The target is a stress-response A/B barrel domain-containing protein from Actinomycetes.

Target sequence: MIRHIAVIKLKPGCTPEQEQTFIDMVEDLVHHVDEIVSMSVGRSIGLDGSPTGAVALAADFANLADLNTYLTHPRHLAVSAYVAEIKETAMGADFEIERLEQA

Starting binder: SEEEEIKERARKLGLDVADLKNMKELMKKIKKKIKNKKFKSAEEAMVIFQLFMIKLAKPGFSANVSPSESYALSKEILDVVDELN

The two are predicted to dock like this:
Amino acid sequence: MIRHIAVIKLKPGCTPEQEQTFIDMVEDLVHHVDEIVSMSVGRSIGLDGSPTGAVALAADFANLADLNTYLTHPRHLAVSAYVAEIKETAMGADFEIERLEQA
Amino acid sequence: SEEEEIKERARKLGLDVADLKNMKELMKKIKKKIKNKKFKSAEEAMVIFQLFMIKLAKPGFSANVSPSESYALSKEILDVVDELN
Repeated sequence: MIRHIAVIKLKPGCTPEQEQTFIDMVEDLVHHVDEIVSMSVGRSIGLDGSPTGAVALAADFANLADLNTYLTHPRHLAVSAYVAEIKETAMGADFEIERLEQA
Repeated sequence: SEEEEIKERARKLGLDVADLKNMKELMKKIKKKIKNKKFKSAEEAMVIFQLFMIKLAKPGFSANVSPSESYALSKEILDVVDELN
């Protein structure tokens, strides 16, 4: 299983409405991209030097091919076009996880 | 290139939106086509979506367009794609 994470720092002039619209867009991807095993998205709380005015997401995919289908999906392309206009910077990582049946 | 391939597909479908010089005019024509249910196929709607994404990526062409408005239209186009599939 692949975990995909991103933190997107929004431009200083980004409005609360633009921030919420971005969160809503990411949530909506779950309804159109079957390859998404799970999705979590939300505002950065801004603890201990982490940025305020950022949105964070974490999504799980069965494998790299499914992640690539997500990244190239037309709905994801539409979200990416919006994000390009409102983001200041972004950082992300993709890493392998095992499905854990305990804890 | 991917852009030229998409433009060629648009020409073969007889779509005239590829020659618009103004993003607001392009959006107006797309909105009218959606409202009047003039999309003939999911392929036509997908080609329009791809052209719209290409035009949005051009800095001078997209400068007067709200990101919220452009996303809303892109979503509407993709809803048409899904409906016609």

Every structure here, and every gain or loss in binding, is computed rather than measured.

## Mutant 1

Problem: Binder P67 rests against target Y82 and E85, and binder D79 forms a salt bridge with target R75. In which direction does P67->G + D79->E push predicted binding?

Solution: Steeply downward, with no reliable pose. Glycine probably sacrifices proline's packing and rigidity, while the longer glutamate may misplace the charge.

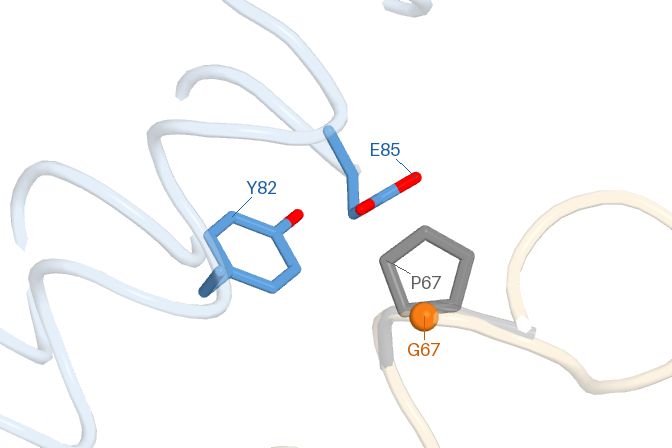
Binder P67->G beside target Y82 and E85, with the old side chain gray, the new orange and target residues blue. Only one of the repeated predictions is pictured each time, with dashes for its possible hydrogen bonds; some don't hold up in repeat predictions, and the text doesn't count them.

## Mutant 2

Problem: Binder F49 contacts target P74 and A78, while binder Y71 covers target M25, A78, V79 and Y82. Would you expect F49->W + Y71->M to loosen the hold?

Solution: Yes, the predicted hold loosens greatly, and the binder's placement becomes uncertain. Both newcomers are hydrophobic, so shape may matter on this nonpolar surface.

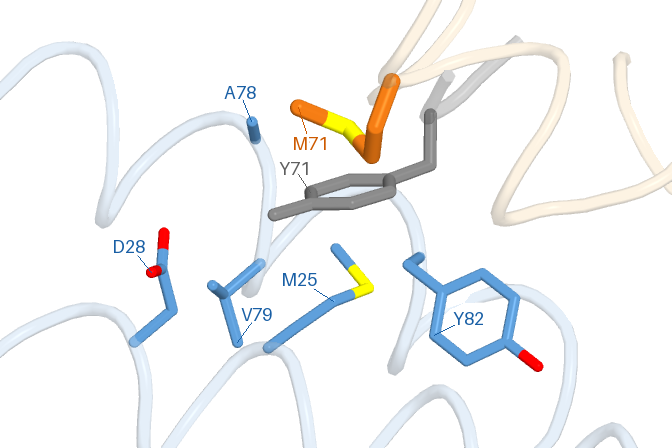
Y71->M near target M25, A78, V79 and Y82.

## Mutant 3

Problem: Binder Y71 covers that nonpolar patch, and binder L78 lies against target P74 and R75, with a backbone hydrogen bond to the arginine. Can you tell whether Y71->N + L78->E damages the interface?

Solution: Yes, predicted binding suffers badly, and the pose changes. Binder E78 pairs with target R75, but binder N71 makes no lasting contact. The new salt bridge apparently cannot replace the lost packing.

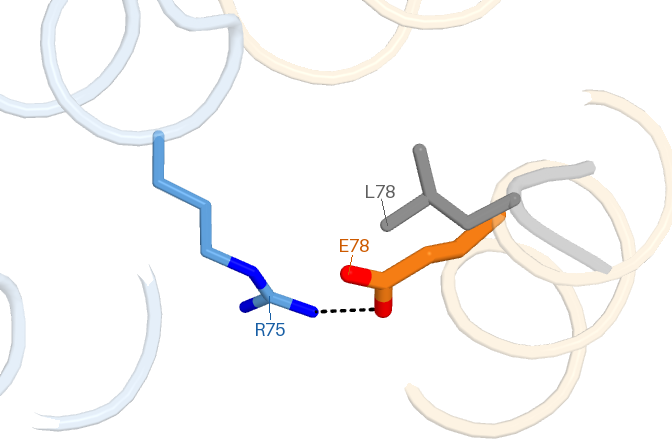
L78->E beside target R75.

## Mutant 4

Problem: Binder F49 and L78 meet target P74, while binder P67 and, faintly, S68 meet target Y82. Which way does F49->I + P67->I + S68->V + L78->D push predicted binding?

Solution: Far downward, leaving no dependable pose. Aspartate may suit the target's proline poorly, though three packing residues change together.

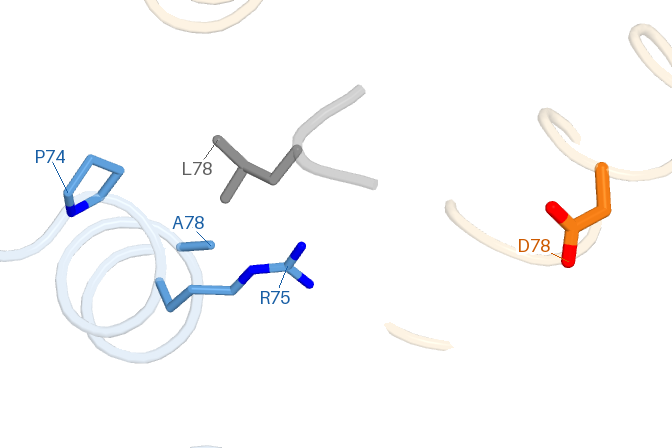
L78->D near target P74, R75 and A78.

## Mutant 5

Problem: Binder M46 contacts target P74, binder M53 grazes target L77, A78 and A81, and binder D79 pairs with target R75. Binder K24 makes no lasting contact. Would you expect K24->D + M46->V + M53->I + D79->E to loosen the hold?

Solution: Yes, sharply in the prediction, and docking becomes uncertain. Valine and isoleucine may lack methionine's flexible reach.

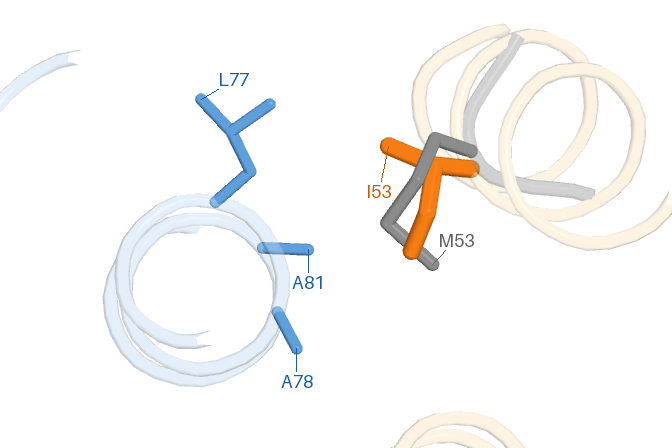
M53->I near target L77, A78 and A81.

## Mutant 6

Problem: Binder E44 and Q50, in the third helix, have no steady contact with the target. Does E44->Q + Q50->E damage the interface?

Solution: No, predicted binding benefits, and this mutant becomes the running best. Neither new residue engages the target, so contacts do not explain the gain.

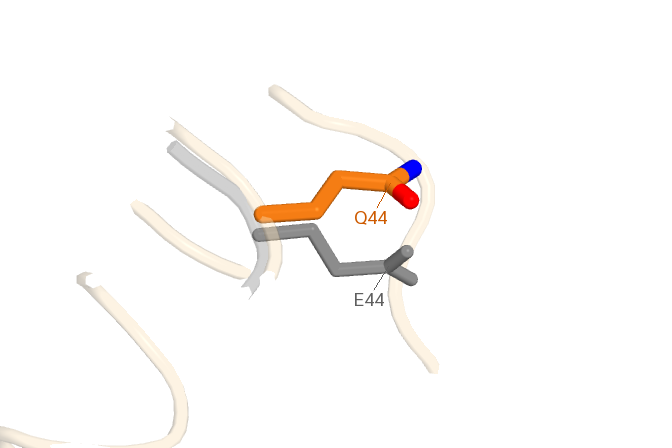
E44->Q, with no target residue close enough to draw.

## Mutant 7

Problem: Binder F49 contacts target P74, binder L56 brushes target A81, binder Y71 covers the nonpolar patch, and binder D79 pairs with target R75. In which direction does F49->Y + L56->Y + Y71->E + D79->H push predicted binding?

Solution: Strongly downward, with no trustworthy pose. Burying glutamate on a nonpolar surface is probably costly, and histidine lacks the negative charge that complements arginine.

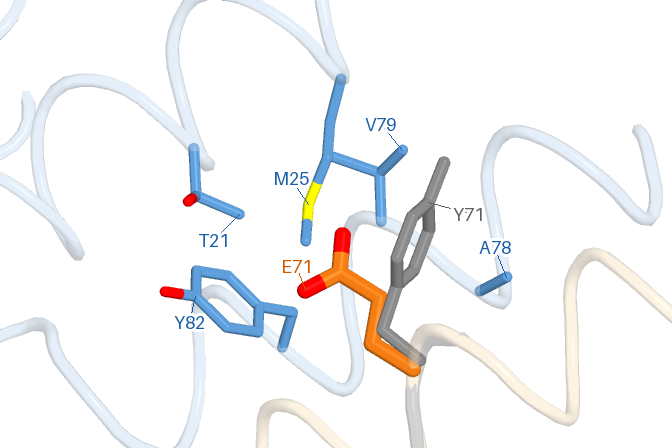
Y71->E near target M25, A78, V79 and Y82.

## Mutant 8

Problem: Binder S74 grazes target A78, near Y71's patch. Binder D79 bridges to target R75, and binder V81 has no steady partner. Would you expect Y71->N + S74->F + D79->E + V81->L to loosen the hold?

Solution: Yes, the modelled hold weakens greatly, and no clear pose emerges. Asparagine probably leaves the patch uncovered, while phenylalanine may crowd the target's helix.

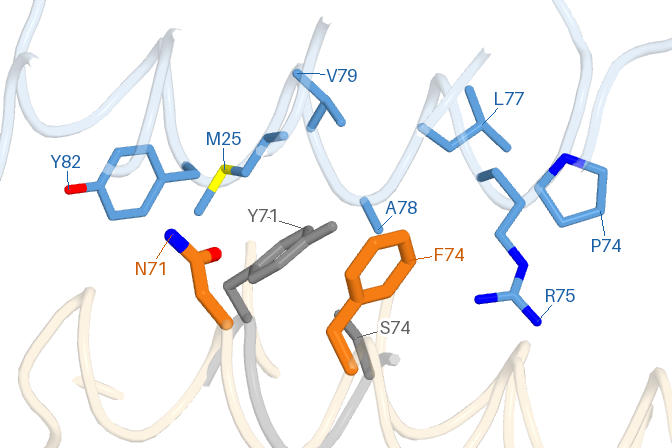
Y71->N + S74->F near target M25, P74, A78 and Y82.

## Mutant 9

Problem: Binder Y71 lies on target M25, A78, V79 and Y82, while binder L78, D79 and D82 all engage target R75. Can you tell whether Y71->F + L78->M + D79->S + D82->N damages the interface?

Solution: Yes, predicted binding suffers heavily, without a reliable pose. Removing both acids that pair with the arginine is a plausible cause, so phenylalanine alone cannot be judged.

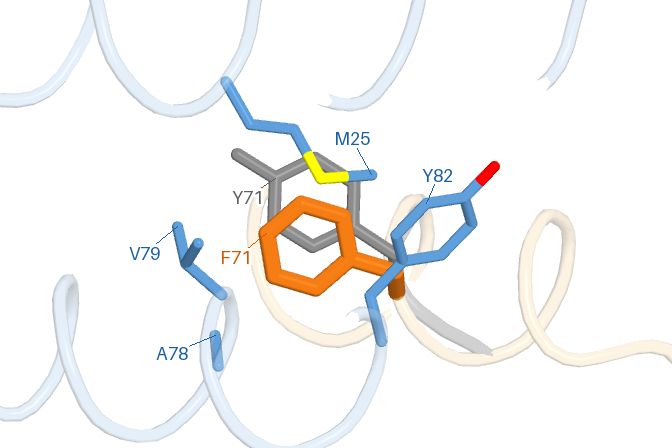
Y71->F near target M25, A78, V79 and Y82.

## Mutant 10

Problem: Binder S68 brushes target Y82, while binder K12, K32 and F52 make no lasting contact. Which way does K12->E + K32->E + F52->H + S68->K push predicted binding?

Solution: Upward, and all four edits join the running best. Binder K68 lightly reaches target T21 and Y82, and the others still have no steady partner. Lysine's length may help, but such faint contact explains little.

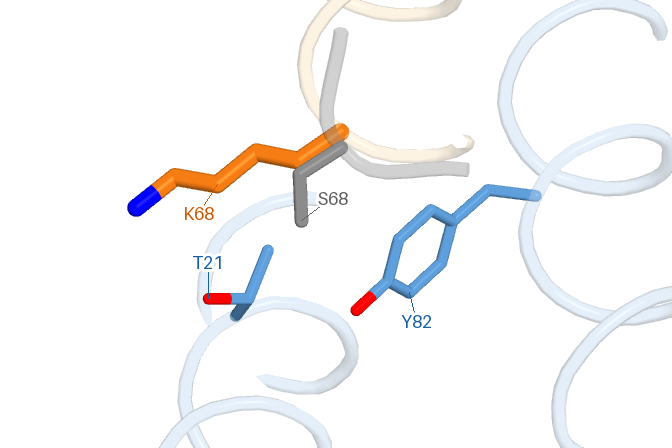
S68->K beside target T21 and Y82.

## Mutant 11

Problem: Binder F49 contacts target P74, binder M53 now presses on target L77 and A78, and binder S74 grazes that alanine. Binder P67 meets target Y82 and E85. Would you expect F49->L + M53->W + P67->R + S74->F to loosen the hold?

Solution: Yes, predicted binding falls steeply, and placement is uncertain. Two new aromatic side chains may overfill the space around target A78.

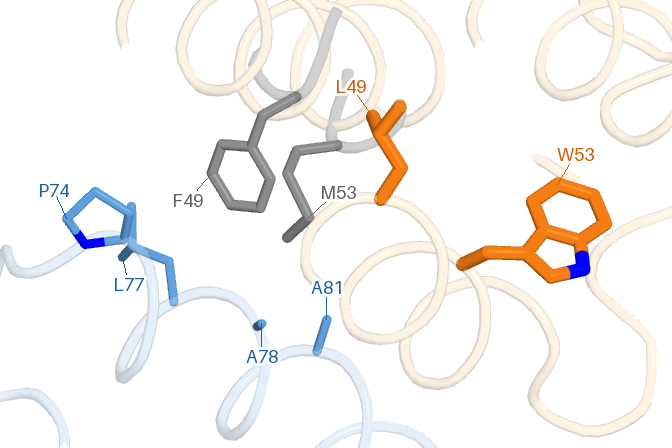
M53->W + F49->L near target P74, L77, A78 and A81.

## Mutant 12

Problem: Binder F49 and L78 contact target P74, binder Y71 covers target M25, A78 and V79, and binder D82 pairs with target R75. Does F49->P + Y71->I + L78->W + D82->T damage the interface?

Solution: Yes, severely in the prediction, with no convincing pose. Proline may distort the binder's third helix, and threonine cannot form a salt bridge.

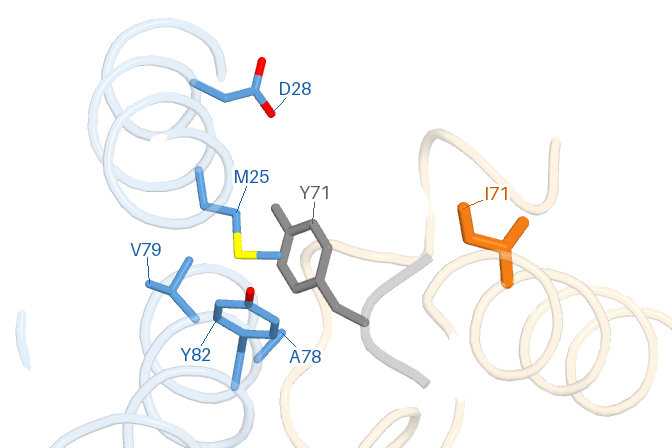
Y71->I near target M25, A78, V79 and Y82.

## Mutant 13

Problem: Binder L15, K37 and N64 sit in loops, and A72 in the fourth helix, all without steady target contact. In which direction does L15->I + K37->G + N64->G + A72->E push predicted binding?

Solution: Upward, making this the running best. None of the four gains a contact, but binder K75 no longer crowds its positive charge against target R75. That relief may contribute, perhaps because binder E72 draws the lysine aside.

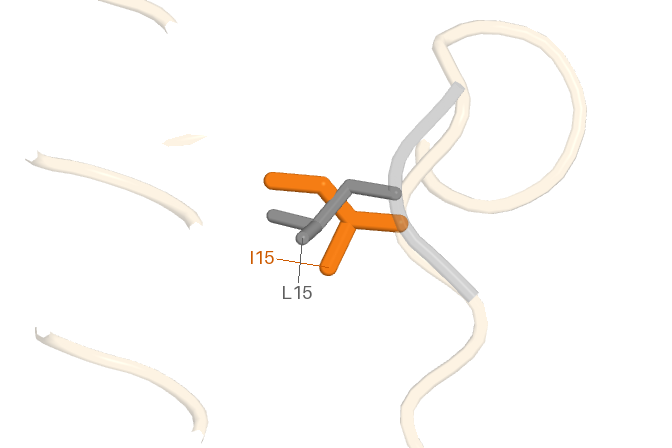
L15->I, with no target residue close enough to draw.

## Mutant 14

Problem: Binder M53 skims target L77, A78 and A81, and binder S74 grazes the same A78. Binder K55 and G64 have no steady partner. Would you expect M53->T + K55->M + G64->K + S74->M to loosen the hold?

Solution: Yes, the predicted hold loosens. Binder M74 settles against target A78, but the short binder T53 loses touch. The added packing apparently fails to offset the other changes.

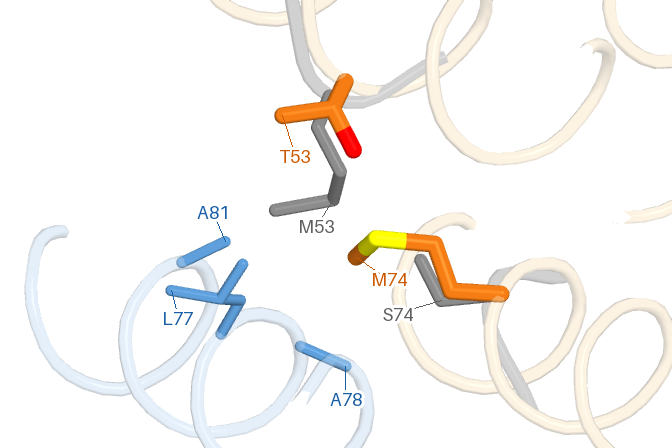
S74->M + M53->T near target L77, A78 and A81.

## Mutant 15

Problem: Binder F49 rests on target P74, and binder K68 brushes target E17, T21 and Y82. Can you tell whether F49->S + K68->E damages the interface?

Solution: Yes, predicted binding suffers greatly. Binder E68 hydrogen-bonds to target Q18 and Y82 and leans on the tyrosine, but binder S49 loses contact. The missing ring may outweigh those gains, or glutamate may be unwelcome near target E17.

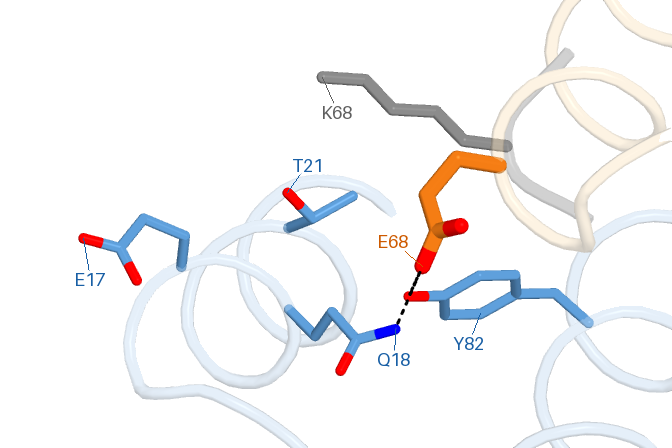
K68->E near target E17, Q18, T21 and Y82.

## Mutant 16

Problem: Binder M46 contacts target P74, and binder Y71 covers target M25, A78 and V79. Binder S74 grazes target A78, and binder K75 skims target D28 and R75. Which way does M46->I + Y71->L + S74->G + K75->R push predicted binding?

Solution: Far downward, with no dependable pose. Leucine may cover the patch poorly, and glycine may destabilize the binder's helix.

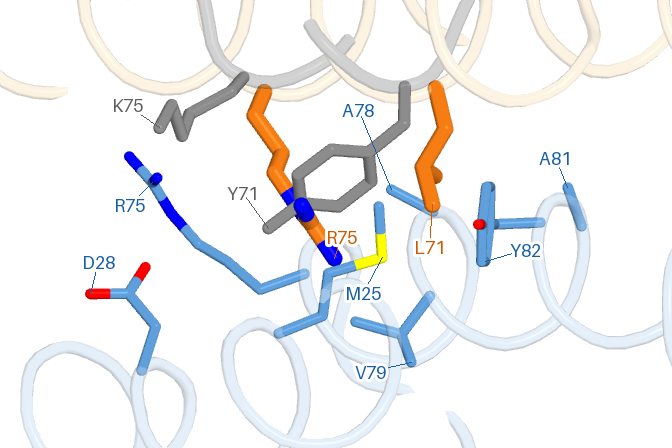
Y71->L + K75->R near target M25, D28, R75 and V79.

## What the predictions favor

The best design is mutant 13, which also carries the edits of mutants 6 and 10. Its predicted binding is far better than the start's, with a confidently modelled interface.

Final binder: SEEEEIKERARELGIDVADLKNMKELMKKIKEKIKNGKFKSAEQAMVIFELHMIKLAKPGFSAGVSPKESYELSKEILDVVDELN

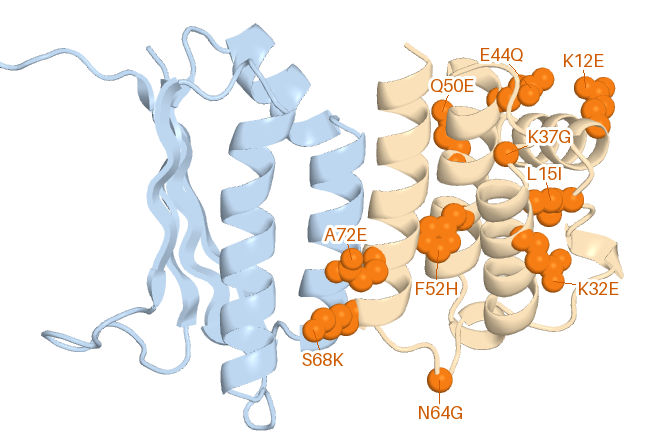
The final complex, with the target pale blue, the binder pale orange and changed side chains as orange spheres.

The predictions favor nonpolar packing against the target's helices: binder M46, F49 and L78 on target P74, binder Y71 across target M25, A78 and V79, and binder P67 against target Y82 and E85. They also favor acids, binder D79 and D82, paired with target R75, and perhaps keeping positive charge away from it.

Every mutant that alters any of these seven binder positions fares far worse, although no edit is tested alone. The predicted gains come from edits at or beyond the interface's rim. Avoid putting polar residues on the nonpolar patch, adding aromatic bulk near target A78, or trading established packing for a new hydrogen bond or salt bridge.